# A minibinder for an Anaerobacillus chaperonin

The binder covered a patch of strands, loops and short helices on a protein annotated as a chaperonin from Anaerobacillus, whose sequence here may represent a single domain. The patch mixed nonpolar side chains with acidic and basic ones. The binder, 79 residues long, met it mainly through helices 2, 3 and 4. All structures and binding effects here were model predictions, and experiments might show otherwise.

Target sequence: MYQIGDKIITDVEGQQKEAEIVEIEKVFRETDKKGDFVDHGLAILEGGIPSIPLPYEFHDDVLIVHYPESKIEENKDDNKVIYRCKDNAYTLQIDDHRIVVGEDQLNKR

Starting binder: PTLEKLLEIVIDFAEENGFGEEDKEFVRAYVDHNKEAKDLEVLKSKILFSLALRARDIYGDEDMAESILTQILNSPKLQ

In silico complex, binder last:
Amino acid sequence: MYQIGDKIITDVEGQQKEAEIVEIEKVFRETDKKGDFVDHGLAILEGGIPSIPLPYEFHDDVLIVHYPESKIEENKDDNKVIYRCKDNAYTLQIDDHRIVVGEDQLNKR
Amino acid sequence: PTLEKLLEIVIDFAEENGFGEEDKEFVRAYVDHNKEAKDLEVLKSKILFSLALRARDIYGDEDMAESILTQILNSPKLQ
Repeated sequence: MYQIGDKIITDVEGQQKEAEIVEIEKVFRETDKKGDFVDHGLAILEGGIPSIPLPYEFHDDVLIVHYPESKIEENKDDNKVIYRCKDNAYTLQIDDHRIVVGEDQLNKR
Repeated sequence: PTLEKLLEIVIDFAEENGFGEEDKEFVRAYVDHNKEAKDLEVLKSKILFSLALRARDIYGDEDMAESILTQILNSPKLQ
């Protein structure tokens, strides 16, 4: 788990460059009704939550998005998808630029 | 380097890469909610990163996702 201020080496265009983590943002990933993360499920950056074009509720690391298309009548009125925080995205300062990368991209280093 | 130019760039990017109207609506809302962003390179990077997540996680397109992530690393400037 990286922290703001951590310095790492990353590969940019075949050159290793020093980067500093200057911002950390949670990534919210789709879960099923048992609470397990869905393989190939949707993912949303925390800062992108206000941009969801659907009704949503966000409270304490739980995001609930309400989809207008019914999943099927057996789900009562429950056409919702629950997202939970699994990992982070990081804003890196490299030279005079800032970029956003995922935790998986940093761990492959 | 304006928000309108940024929106044009990311919408064109989404269209060129076969993203749908739902994806473009998400991008438009993202820009609209970040009108006062101080660093448009970071905003662009977050939008492209979000599109890479959608490509991989919704559409299963690992090649497109890696292409987007590589573009973020190698060419962050807007103009």

Each trial altered the template, meaning the best design up to that point, and was compared with it. Substitutions were always in the binder, and target residues are identified as such.

## Helices 3 and 4 and the tail

Trial 1 combined I58L and L73I. I58 had rested on target L42, and L73 on target I99. The design was predicted to bind better and became the template. L58 now met target Y67, while I73 kept target I99 and added V101. The branched isoleucine may have fitted these nonpolar residues more closely, although either substitution could have been responsible.

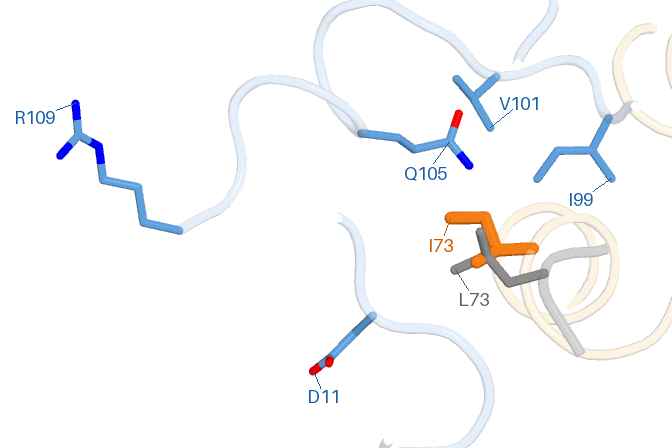
L73I near target I99, V101 and Q105, with the old side chain gray, the new one orange and target residues blue. In every panel, a dashed line is a polar contact in that particular model; the description keeps to bonds found in a majority of the models.

Trial 2 made K77P in the tail, where the lysine had no consistent contact in the template. Predicted binding was essentially unchanged, and the template stayed. Proline found no lasting partner either, which probably explained the indifference.

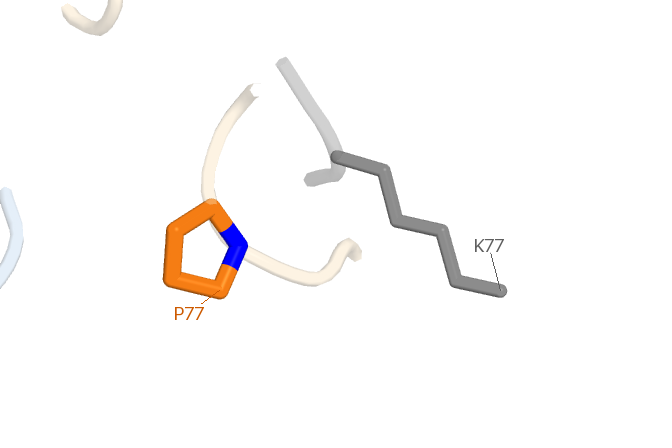
K77P, with the old binder overlaid on the new pose and no target residue close enough to draw.

## Helix 3 against the target's strands

Trial 3 tested K46N. K46 had formed salt bridges with target E23 and E25 and lain against L45 and V100. The variant was far less likely to bind, by the model, and was dropped. It had no reliable pose. Short, neutral asparagine presumably could neither reach across the nonpolar residues nor complement the glutamates.

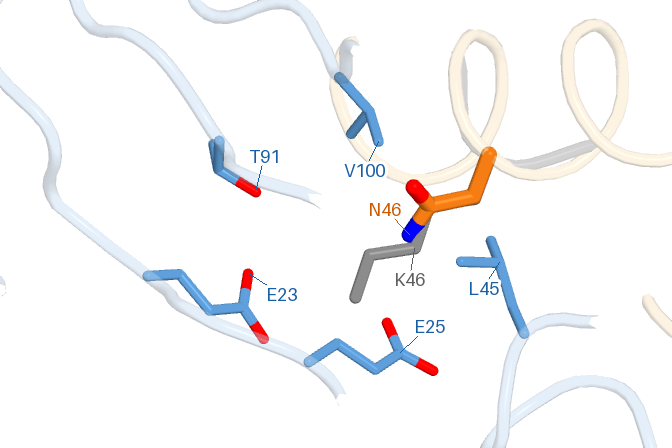
K46N overlaid on the earlier pose, near target E23, E25, L45 and V100.

Trial 4 paired V42I with S45R. V42 had touched target T91 and R98; S45 had sat against target I99 and V100, hydrogen-bonding to the V100 backbone. The pair was computed to be highly unfavorable and was discarded. The binder could not be placed with confidence. Arginine was probably too large for a site so near the target's backbone, though isoleucine may also have added crowding.

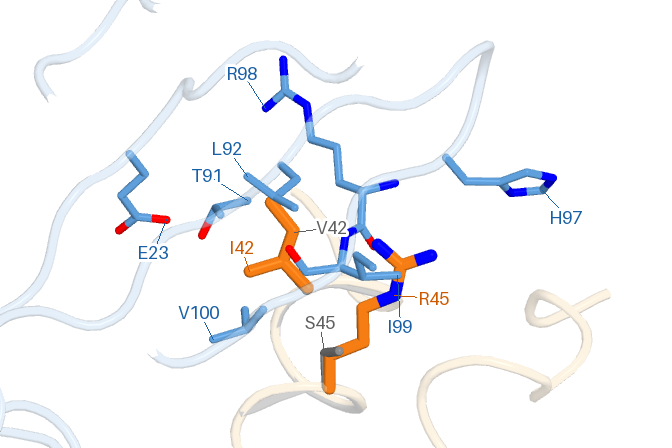
V42I and S45R overlaid on the earlier pose, near target T91, R98, I99 and V100.

Trial 5 made F26S and S45F. F26, in helix 2, had covered target S51 and I52, while S45 held its bond to target V100. The variant was expected to be a much weaker binder and was rejected. Again no dependable pose emerged. Phenylalanine at 45 was bulky and could not make serine's hydrogen bond, but losing the ring at 26 may also have mattered.

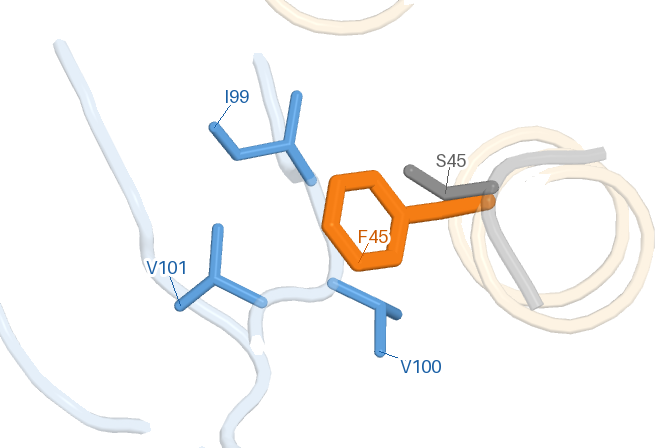
S45F overlaid on the earlier pose, beside target I99, V100 and V101.

## Around the rim of the patch

Trial 6 brought together F26L, L53I and E66Q. F26 had lain on target S51 and I52, L53 on target L42 and A43, and E66 had grazed target K108. The modelled interface deteriorated sharply, so the template stood. L26 only brushed target S51 and P53, I53 kept just target A43, and Q66 had no regular partner. Thinner packing and the loss of a charge near lysine may have outweighed new contacts made by binder D57 and P76.

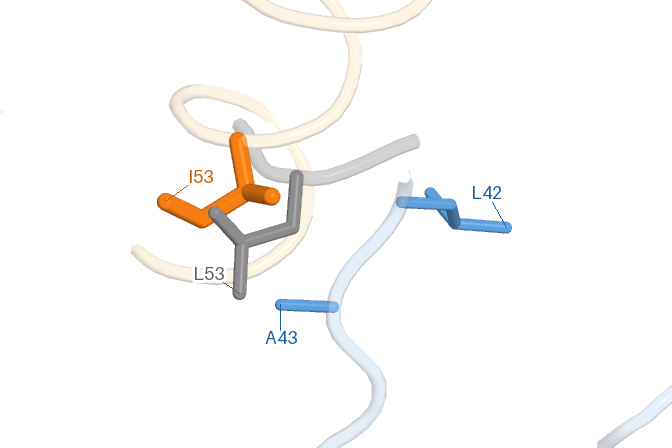
L53I beside target L42 and A43.

Trial 7 introduced K46H, L58Y and L69T. K46 had paired with target E23 and E25, L58 had touched target Y67, and L69 target Q105. The design was predicted to bind worse and was set aside. H46 retained its nonpolar contacts but offered only a hydrogen bond to target E25. Y58 skimmed target H40, T69 stayed on target Q105, and helix 2 lost some packing. The missing salt bridges were a plausible cause, since histidine is mostly neutral.

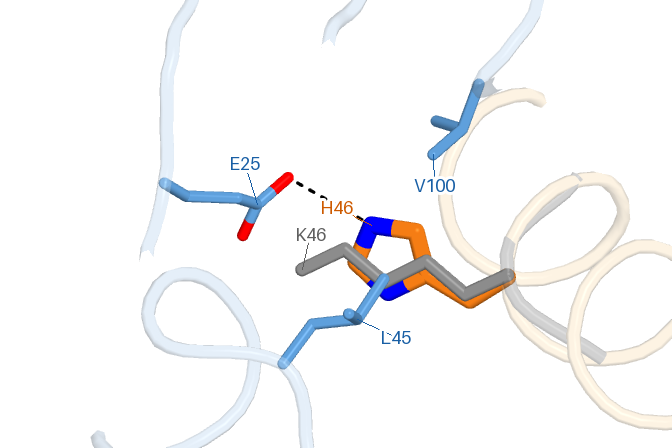
K46H near target E25, L45 and V100, with the old binder overlaid on the new pose.

Trial 8 made D39E and L69N. D39 had scarcely reached target R98, and L69 had leaned on target Q105. The modelled interface improved, and both substitutions entered the template. E39 lay along target R98 and formed a salt bridge, N69 remained on target Q105, and binder E41 gained contact with target H97. Glutamate's extra methylene probably brought its charge within range, though asparagine may also have suited its polar neighbor.

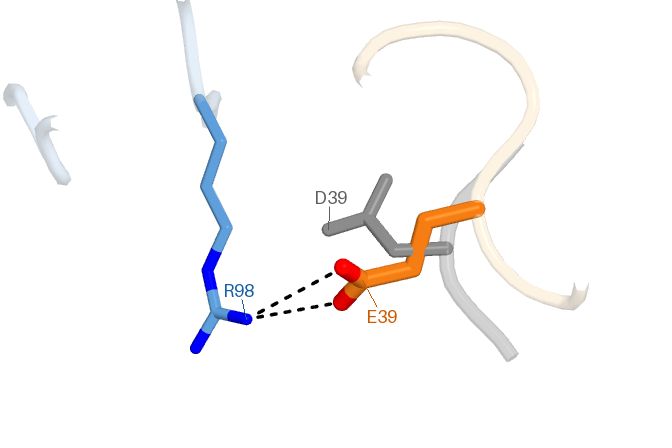
D39E beside target R98.

## Along helices 3 and 4

Trial 9 combined S50P, N69L and I72V. S50 had lightly touched target L45, N69 had met target Q105, and I72 target I99. By the model, the variant was much less likely to bind, and it was abandoned. Its pose was uncertain. Proline, which disrupts backbone hydrogen bonding within a helix, was the leading suspect, especially as earlier templates had carried L69.

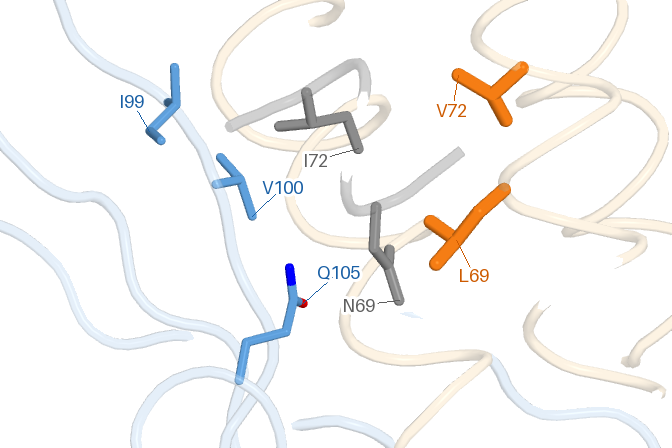
N69L and I72V overlaid on the earlier pose, near target I99, V100 and Q105.

Trial 10 tested E41M and K46E. E41 had touched target H97 and hydrogen-bonded to the backbone of target R98; K46 had bridged to target E23 and E25. The combination was computed to be strongly unfavorable and was dropped. No trustworthy pose was found. Glutamate at 46 would likely repel the target's acidic pair, and methionine at 41 gave up a polar group.

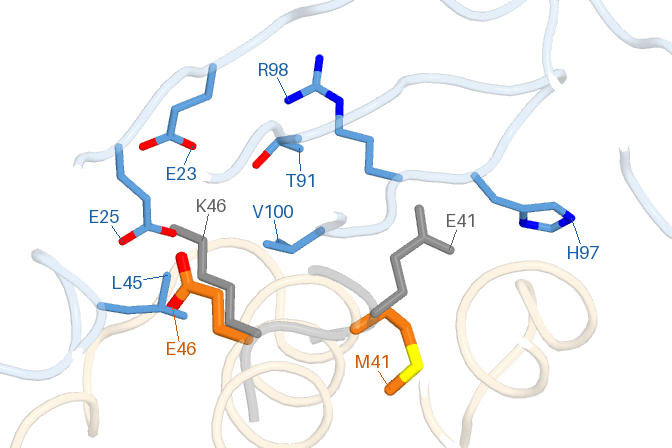
K46E and E41M near target E23, E25, H97 and R98.

Trial 11 made L53K and I72L, at residues that had rested on target A43 and I99, respectively. The variant was predicted to bind far worse and was not kept. K53 still touched target A43 and formed a salt bridge with D104, but came close to the target's positively charged R29. L72 only grazed target I99. Despite some new packing elsewhere, binder S45 lost its hydrogen bond, and binder N69 and I73 lost contacts. Repulsion or altered packing may have shifted the helices.

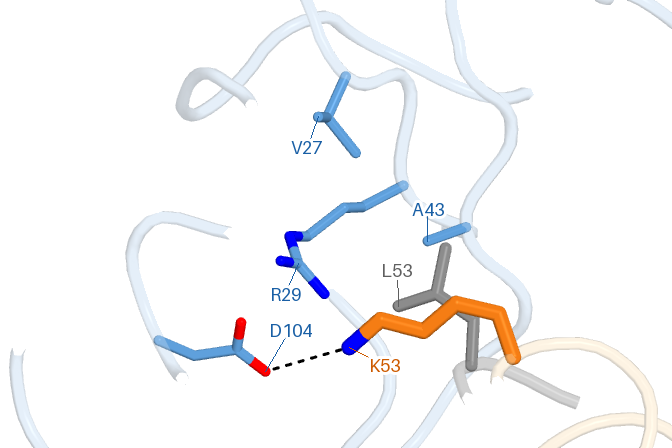
L53K among target V27, R29, A43 and D104.

Trial 12 paired E41G with I73A. E41 had engaged target H97 and R98, and I73 target I99 and V101. The modelled interface deteriorated greatly, leaving the template in place. G41 made no persistent contact, and A73 just brushed target V12 and I99. Both substitutions removed contact surface, and glycine may also have loosened helix 3.

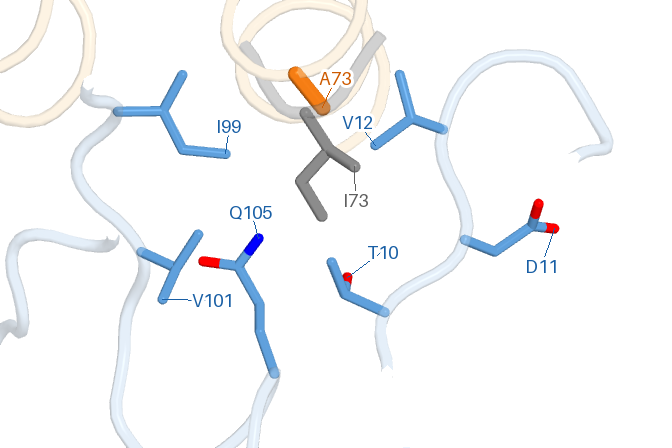
I73A near target V12, I99 and V101.

## The tail and the edge of the strands

Trial 13 applied K77P to the newer template, where K77 still lacked a stable partner. The variant was about as likely to bind, by the model, and was not adopted. Proline now touched target H97, but this peripheral contact apparently added little.

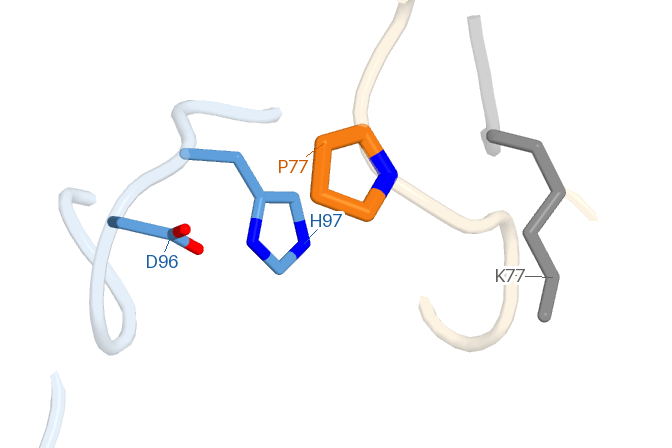
K77P near target D96 and H97, with the old binder overlaid on the new pose.

Trial 14 introduced E41Q and N74W. E41 had met target H97 and bonded to the R98 backbone, while N74 had lain on target E13 and hydrogen-bonded to its backbone. The design was expected to be a weaker binder and was rejected. Q41 made only glancing contacts, and W74 covered target V12 and E13 without the hydrogen bond. The added packing seemingly did not replace the lost polar interactions.

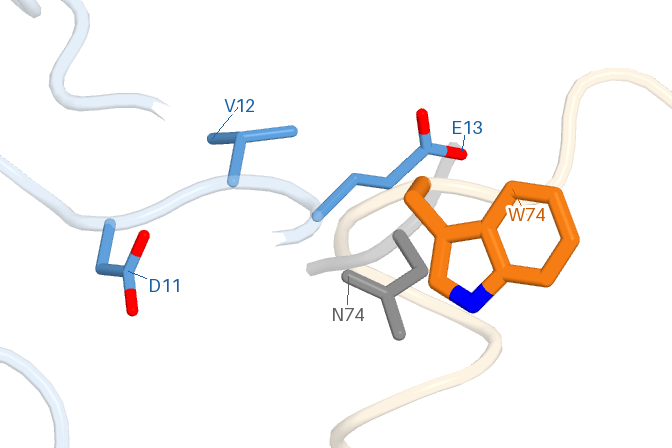
N74W beside target D11, V12 and E13.

## Helix 3 and the binder's far end

Trial 15 combined K46E and R54L. K46 had held target E23 and E25, and R54 had just reached target L42. The variant was predicted to bind much worse and was discarded. It lacked a convincing pose. Charge repulsion at 46 was again the likeliest explanation, although R54L was never tested alone.

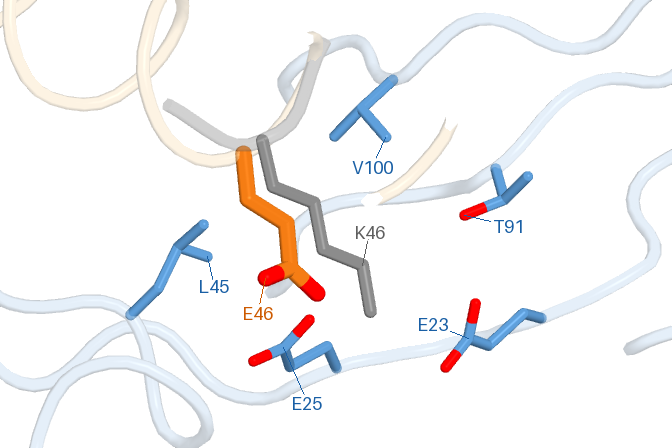
K46E overlaid on the earlier pose, near target E23, E25, L45 and V100.

Trial 16 made N74K and P76L. N74 had bonded to the backbone of target E13, and P76 had no consistent contact. The pair was computed to be unfavorable, and the template remained. K74 hardly met target E13. L76 settled on target V12, H97 and I99, but binder N69 and I73 lost their packing. The new tail contacts may have come at the expense of seating helix 4.

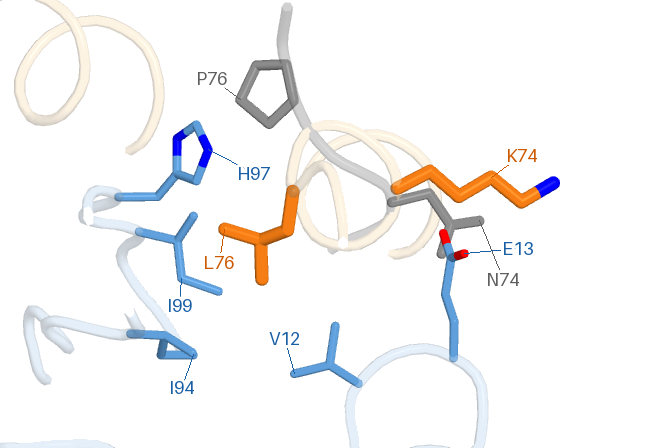
P76L and N74K near target V12, E13, H97 and I99, with the old binder overlaid on the new pose.

Trial 17 tested F49L alone. F49 had spread over target L45, A89, V100, V101 and G102. The design was more likely to bind, by the model, and became the template. L49 kept these partners except A89. Binder P76 gained target H97, while binder V42 lost target T91 and binder I73 lost target V101. The contacts did not explain the gain; perhaps leucine fitted this nonpolar surface with less strain.

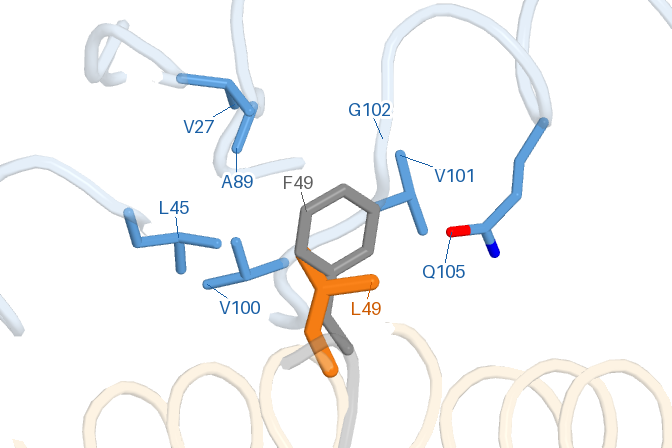
F49L among target L45, A89, V100, V101 and G102.

Trial 18 combined K46R, D57Y and I72T. K46 had bridged to target E23 and E25, D57 had skimmed target H40, G41 and A43, and I72 had rested on target I99. The design was expected to be a stronger binder, and all three were kept. R46 preserved both salt bridges and lay against target E25, L45 and G47. Y57 packed on target R29, and its backbone hydrogen-bonded to the backbones of target H40 and G41. T72 only brushed target I99. In helix 2 and the following loop, binder Y30 and N34 gained hydrogen bonds while A29 and H33 lost theirs. Arginine's reach and a ring against the target's arginine could both have helped, but neither was isolated.

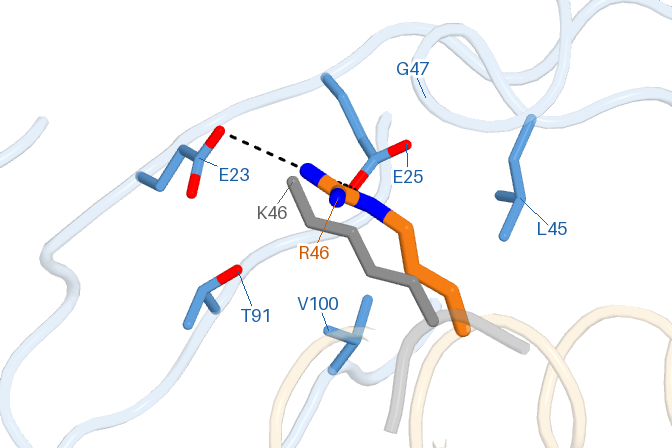
K46R near target E23, E25, L45 and G47.

## What the target favored

The design from trial 18 was the best overall, predicted to bind far better than the start and with a confidently modelled interface. It carried D39E, K46R, F49L, D57Y, I58L, L69N, I72T and L73I.

Final binder: PTLEKLLEIVIDFAEENGFGEEDKEFVRAYVDHNKEAKELEVLKSRILLSLALRARYLYGDEDMAESINTQTINSPKLQ

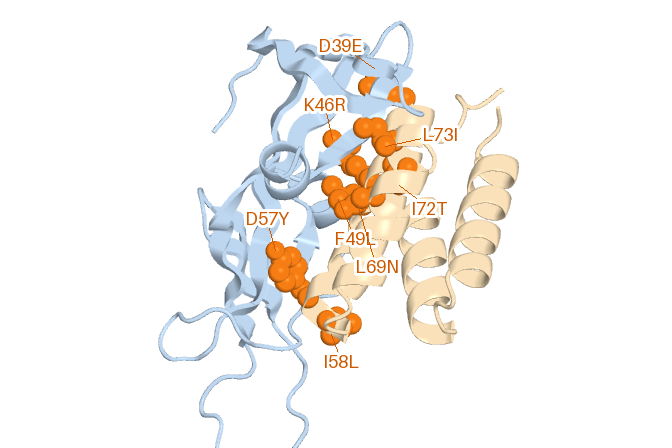
The final complex, with the target pale blue, the binder pale orange and the side chains that differ from the start as orange spheres.

The predictions favored an interface centered on helix 3: a long, positive side chain at binder position 46 for target E23 and E25, a small hydrogen-bonding serine at 45 against target V100, and leucine over phenylalanine at 49. Asparagine at 46 and leucine at 49 were each tested alone, making those the firmest lessons.

With less certainty, they favored glutamates at binder positions 39 and 41 near target R98 and H97, leucine at 53 on target A43, and tyrosine at 57 against target R29. In helix 4, they favored isoleucine at 73 on target I99 and asparagine at 74 for the target E13 backbone. Position 77 tolerated either lysine or proline.

The predictions argued against a neutral or acidic residue at 46 and, from combined substitutions, against bulk at 45, proline at 50, lysine at 53 and smaller side chains at 26 or 73.